# Mutating a nanobody against GlgS

The target is the glycogen synthesis protein GlgS from Enterobacteriaceae.

Target sequence: MQLVGDRSFVSSRDLDFLAFSFARMRSLGRYLCTDAITGNMDEDCRARFLRHYANCYEQLQENTKKM

Starting nanobody, numbered sequentially: QVQLVESGGGLVQAGGSLRLSCAASGRTDSVIIMGWFRQAPGKEREIVGAIPASIPDAYYADSVRGRVTISRDYAQNTVYLQMNSLKPEDTAVYYCAAILPNGFRGLGALSSYAYWGQGTQVTVSS

All structures and effects described here come from computational prediction, not measurement, and may not reflect real binding.

## 1. I33R, S54W, I55H

Binder I33 contacts target L18, S54 touches target M25 and hydrogen-bonds to R30, and I55 lies against target S21, R24 and M25. Once these mutations are made, the binder is predicted to grip more loosely than the template, the best design so far. The variant cannot be placed reliably. Added charge and bulk may suit this partly hydrophobic surface poorly.

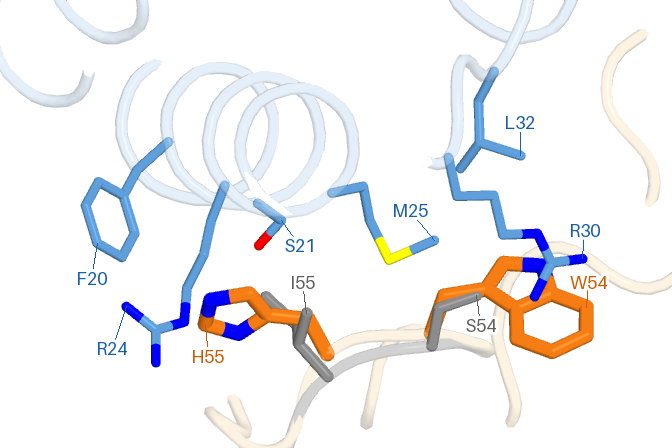
S54W and I55H near target S21, R24, M25 and R30, overlaid on the earlier pose, with old side chains gray, new ones orange and target residues blue. These views use one predicted model apiece and draw its polar contacts as dashes; the text follows the consensus of the predictions, so the two can differ.

## 2. I32R, D57E, G108D, S111G

Binder I32 grazes target A36 and I37, D57 grazes F17, F20 and R24, and G108 grazes V4 and G5. Binder S111 has no lasting contact. Predicted binding trails that of the template. The pose is uncertain, and the loss of such light contacts does little to explain the result.

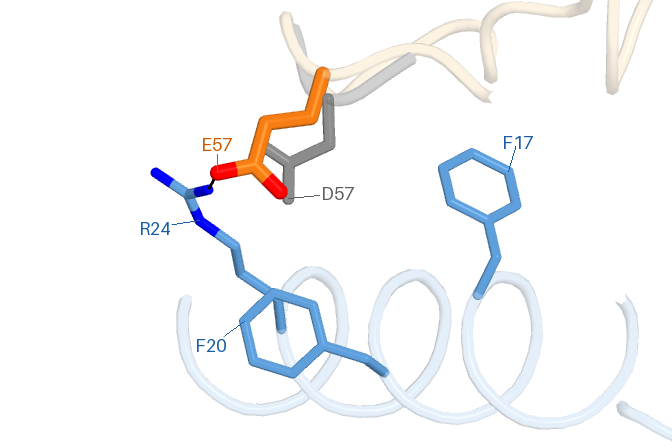
D57E near target F17, F20 and R24.

## 3. I33V, D57S, Y59V

Binder I33 meets target L18, D57 skims F17, F20 and R24, and Y59 rests on R13 and F17. This variant is a weaker binder in the prediction, with no dependable pose. All three side chains shrink, which may leave the target helix less well covered.

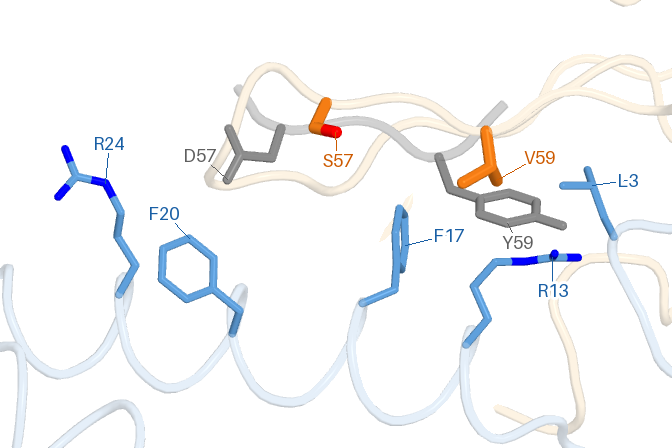
Y59V and D57S near target R13, F17 and R24.

## 4. I55L, R105H, G106Y, L107F

Binder I55 touches target S21, R24 and M25. In CDR3, R105 contacts target S8 and N40 and pairs backbones with F9, G106 skims F9, V10 and D14, and L107 meets D14 and F17. These mutations yield a looser predicted binder whose placement is unresolved. Three adjacent rings may crowd the loop.

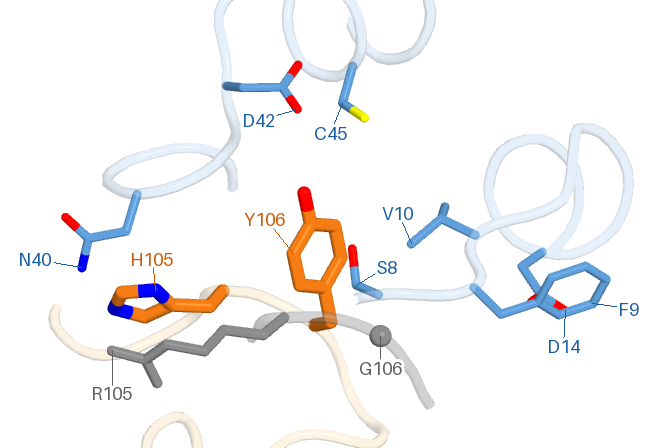
G106Y and R105H near target F9, V10, D14 and N40.

## 5. D29S, S54L

Binder D29 has no lasting target contact, while S54 touches target M25 and hydrogen-bonds to R30. With both mutations, the binder is expected to grip more tightly, and it becomes the template. S29 stays off the interface and L54 only brushes M25 and R30, so these contacts do not explain the gain.

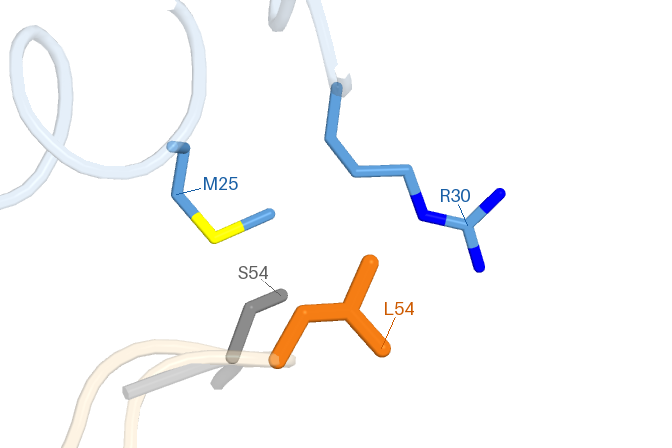
S54L beside target M25 and R30.

## 6. D57N, A58T, R105F

In the new template, binder D57 forms a salt bridge with target R24, A58 grazes F17, and R105 grazes F9, V10 and N40. Predicted binding falls far behind the template's, and no pose is trustworthy. Neutral asparagine cannot form the salt bridge, a plausible but unisolated cause.

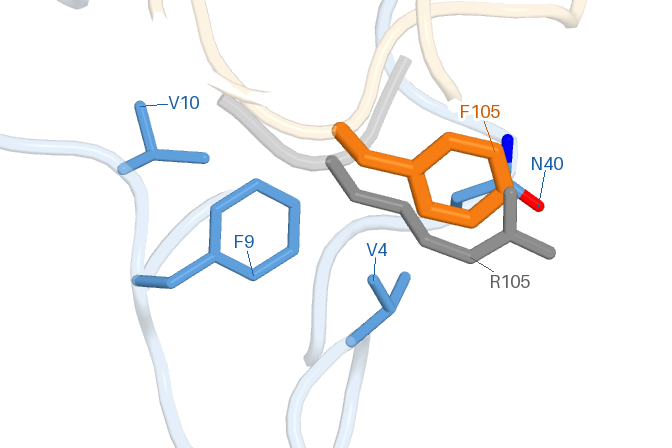
R105F near target F9, V10 and N40.

## 7. A53V, A58V, P101G, L107V

Binder A53 makes no lasting contact, A58 skims target F17, P101 rests on A36, and L107 touches D14 and bonds to it through the backbone. The variant is predicted to be a much weaker binder and cannot be positioned reliably. Exchanging proline for glycine may loosen CDR3, though any of the mutations could contribute.

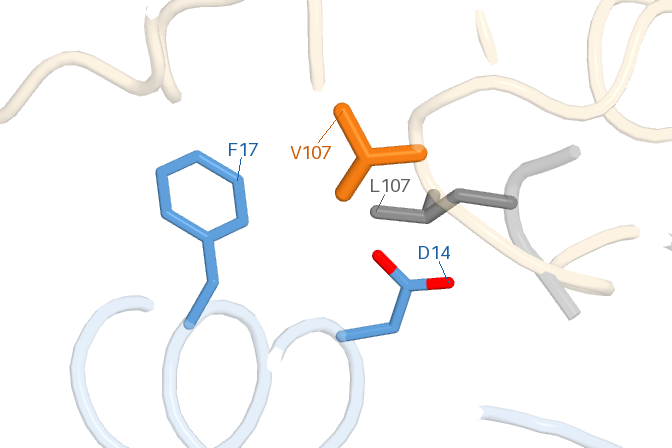
L107V near target D14 and F17.

## 8. A50I, P56E, R105W, A109I

Binder A50 brushes target F17, P56 brushes R24, R105 brushes F9, V10 and N40, and A109 sits against F9. These mutations yield a far looser predicted binder with no settled pose. Every side chain grows, so crowding is one possibility.

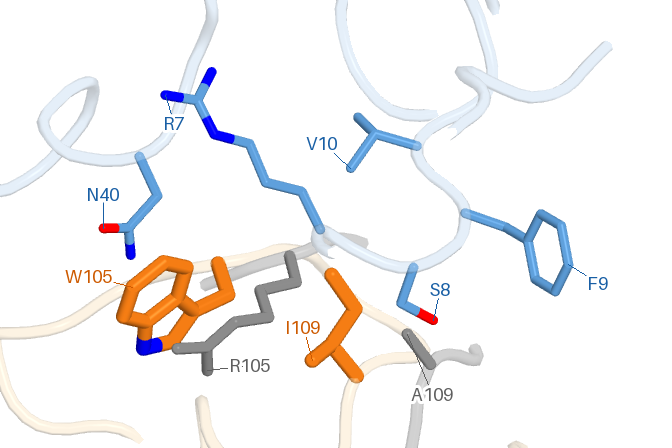
R105W and A109I near target F9, V10 and N40.

## 9. P52M, A58T, R105F

Binder P52 contacts target F17, A58 grazes it, and R105 grazes F9, V10 and N40. Once mutated, the binder is predicted to grip far more tightly, and it becomes the template.

M52 reaches target F17, S21, F22 and M25, while T58 still grazes F17 and F105 rests on N40. Binder I32 shifts from target A36 to L32, L54 gains a backbone hydrogen bond to R30, and D57 settles against F17. Flexible, nonpolar methionine probably fills a hydrophobic patch that proline cannot span. Variant 6 shares A58T and R105F, which points to gaining M52, keeping D57, or both.

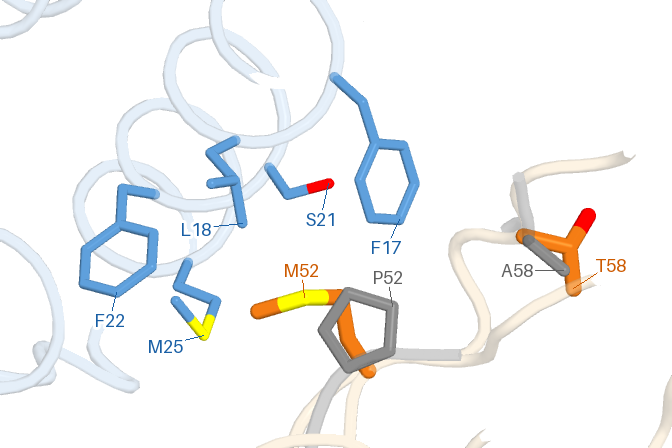
P52M and A58T near target F17, S21, F22 and M25.

## 10. L54G, Y59Q

Binder L54 touches target M25 and bonds through its backbone to R30, and Y59 lies on R13 and F17. Predicted binding resembles that of the template, which is retained. G54 keeps the backbone bond and Q59 keeps both partners, although binder positions 52 and 54 lose M25. Neither the leucine nor the aromatic ring appears essential.

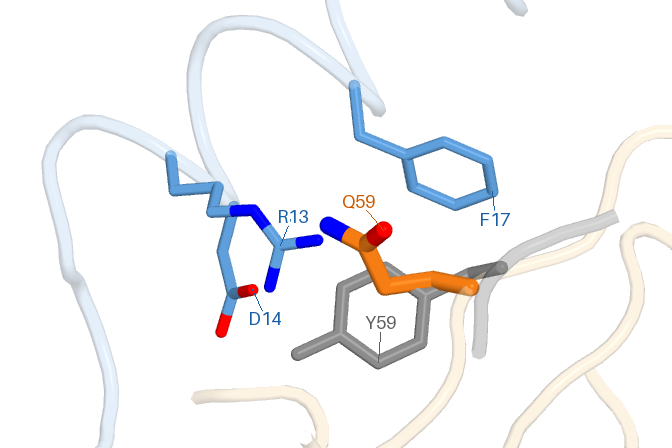
Y59Q beside target R13, D14 and F17.

## 11. I33L, I55K, F104L

Binder I33 skims target L18, and I55 contacts S21 and M25. Binder F104 nestles among target V10, L18, I37 and M41, with a backbone bond to N40. This variant is a much weaker predicted binder, and its pose is uncertain. Leucine may underfill the hydrophobic pocket, and lysine may be repelled by target R24.

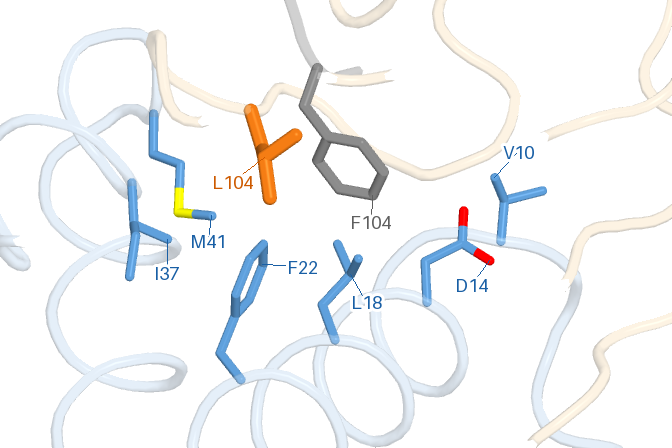
F104L among target V10, L18, I37 and M41.

## 12. Y59K, F104W

Binder Y59 covers target R13 and F17, and F104 occupies the pocket of V10, L18, I37 and M41. The mutations yield a looser binder in the prediction. W104 keeps the pocket contacts and adds target L15. K59 forms a salt bridge with target D14 but sits near positive R13, and binder Y60 loses its backbone bond to R13. Repulsion or an oversized ring may outweigh the added contacts.

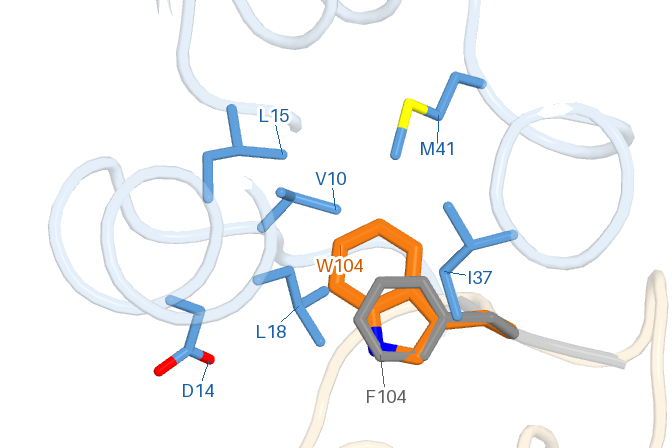
F104W among target V10, L15, L18, I37 and M41.

## 13. I32L, F104W, G106P, L107F

Binder I32 touches target L32, F104 fills the pocket, G106 skims F9, V10 and D14, and L107 meets D14 and F17. So mutated, the binder is expected to grip far more loosely, with no reliable placement. Larger rings around a rigid proline may distort CDR3.

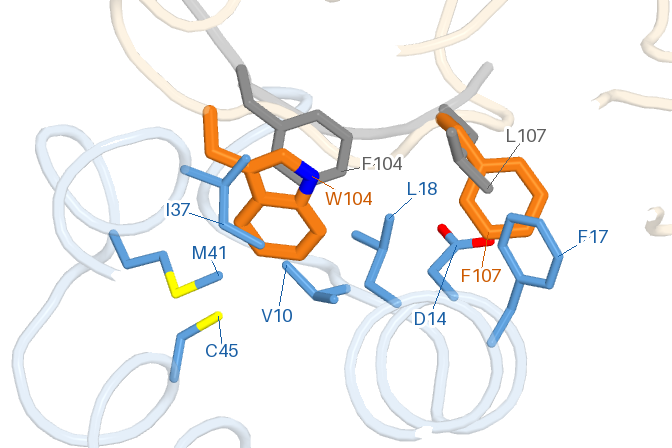
F104W and L107F near target D14, F17, L18 and I37.

## 14. Y59H, N102G, G103P, L107V

Binder Y59 contacts target R13 and F17, N102 bonds through its backbone to A36 and N40, G103 grazes those two, and L107 meets D14 and F17. Predicted binding trails the template's by a wide margin. H59 and V107 keep their partners and P103 presses on target N40, but G102 retains only the A36 bond. Binder F105 loses N40 and D57 loses F17. Proline may bend the loop unfavorably.

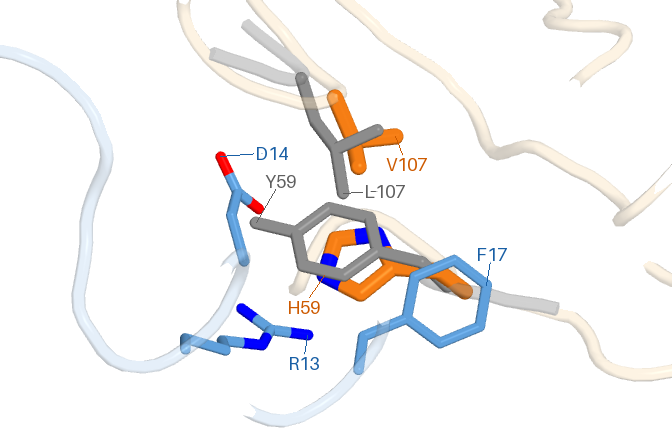
Y59H and L107V near target R13, D14 and F17.

## 15. L54F, P56Y, F105T

Binder L54 touches target M25 and bonds to R30, P56 skims R24, and F105 rests on N40. The variant is predicted to be a far weaker binder. Y56 and T105 keep their partners, and binder G103 gains a bond to N40. F54 touches M25 and R30 but lacks the backbone bond, while binder I32 loses target L32 and I55 loses S21. The new rings may displace CDR2.

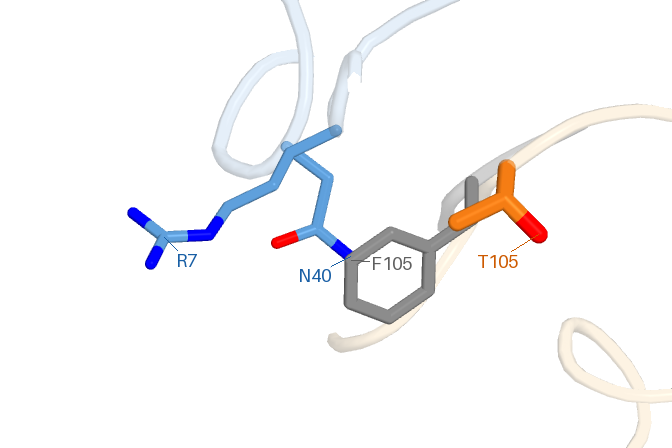
F105T near target R7 and N40.

## 16. Y59F, P101V, N102G, F105R

Binder Y59 lies on target R13 and F17, P101 on A36 and F105 on N40, while N102 makes backbone bonds to A36 and N40. These mutations yield a tighter predicted binder, which becomes the template. Every partner is kept, so the contacts do not explain the gain. G102 makes both backbone bonds, suggesting that glycine alone does not account for the one lost in variant 14.

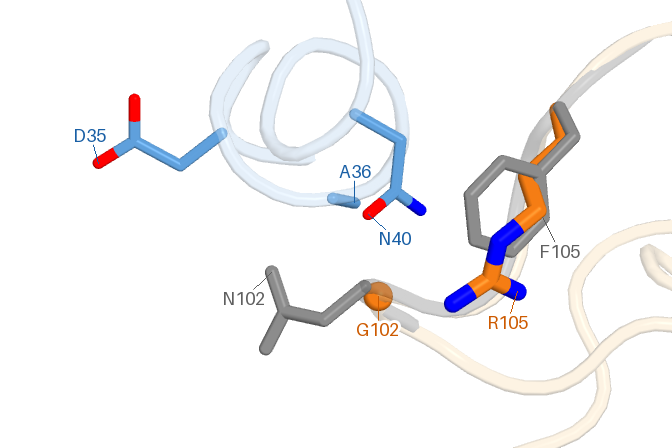
F105R and N102G near target D35, A36 and N40.

## What the predictions favor

Variant 16 is the best design, with a confidently modelled interface and far stronger predicted binding than the start. It carries D29S, P52M, S54L, A58T, Y59F, P101V and N102G, with R105 restored.

Final sequence: QVQLVESGGGLVQAGGSLRLSCAASGRTSSVIIMGWFRQAPGKEREIVGAIMALIPDTFYADSVRGRVTISRDYAQNTVYLQMNSLKPEDTAVYYCAAILVGGFRGLGALSSYAYWGQGTQVTVSS

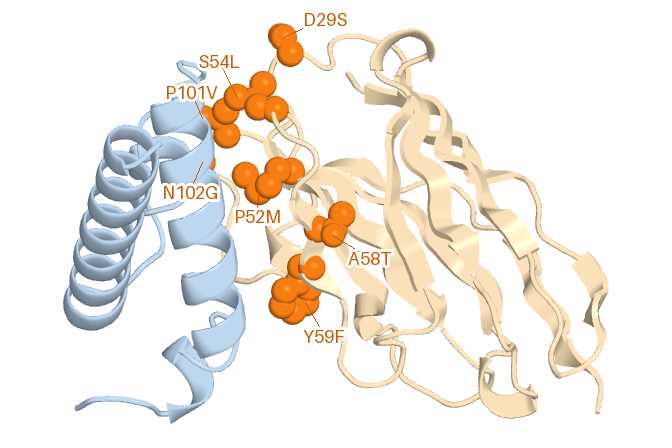
The final complex, with the target pale blue, the binder pale orange and side chains that differ from the start as orange spheres.

In CDR2, the predictions favor methionine at 52 against target F17, S21, F22 and M25, isoleucine at 55, and aspartate at 57 opposite target R24. Binder position 54 can bond to R30 with leucine or glycine. Position 59 accepts tyrosine, phenylalanine or glutamine over target R13 and F17, while framework Y60 and D62 hold R13 by a backbone bond and a salt bridge.

In CDR3, they favor phenylalanine at 104 among target V10, L18, I37 and M41, leucine at 107 against D14 and F17, and a backbone at 102 able to bond to A36 and N40. Position 105 accepts arginine or phenylalanine.

The changes to avoid are positive charges near target R13 and R24, large rings at binder 54 and 56, resizing F104, and prolines at 103 or 106. Each appears only alongside other mutations, so these cautions remain inferences.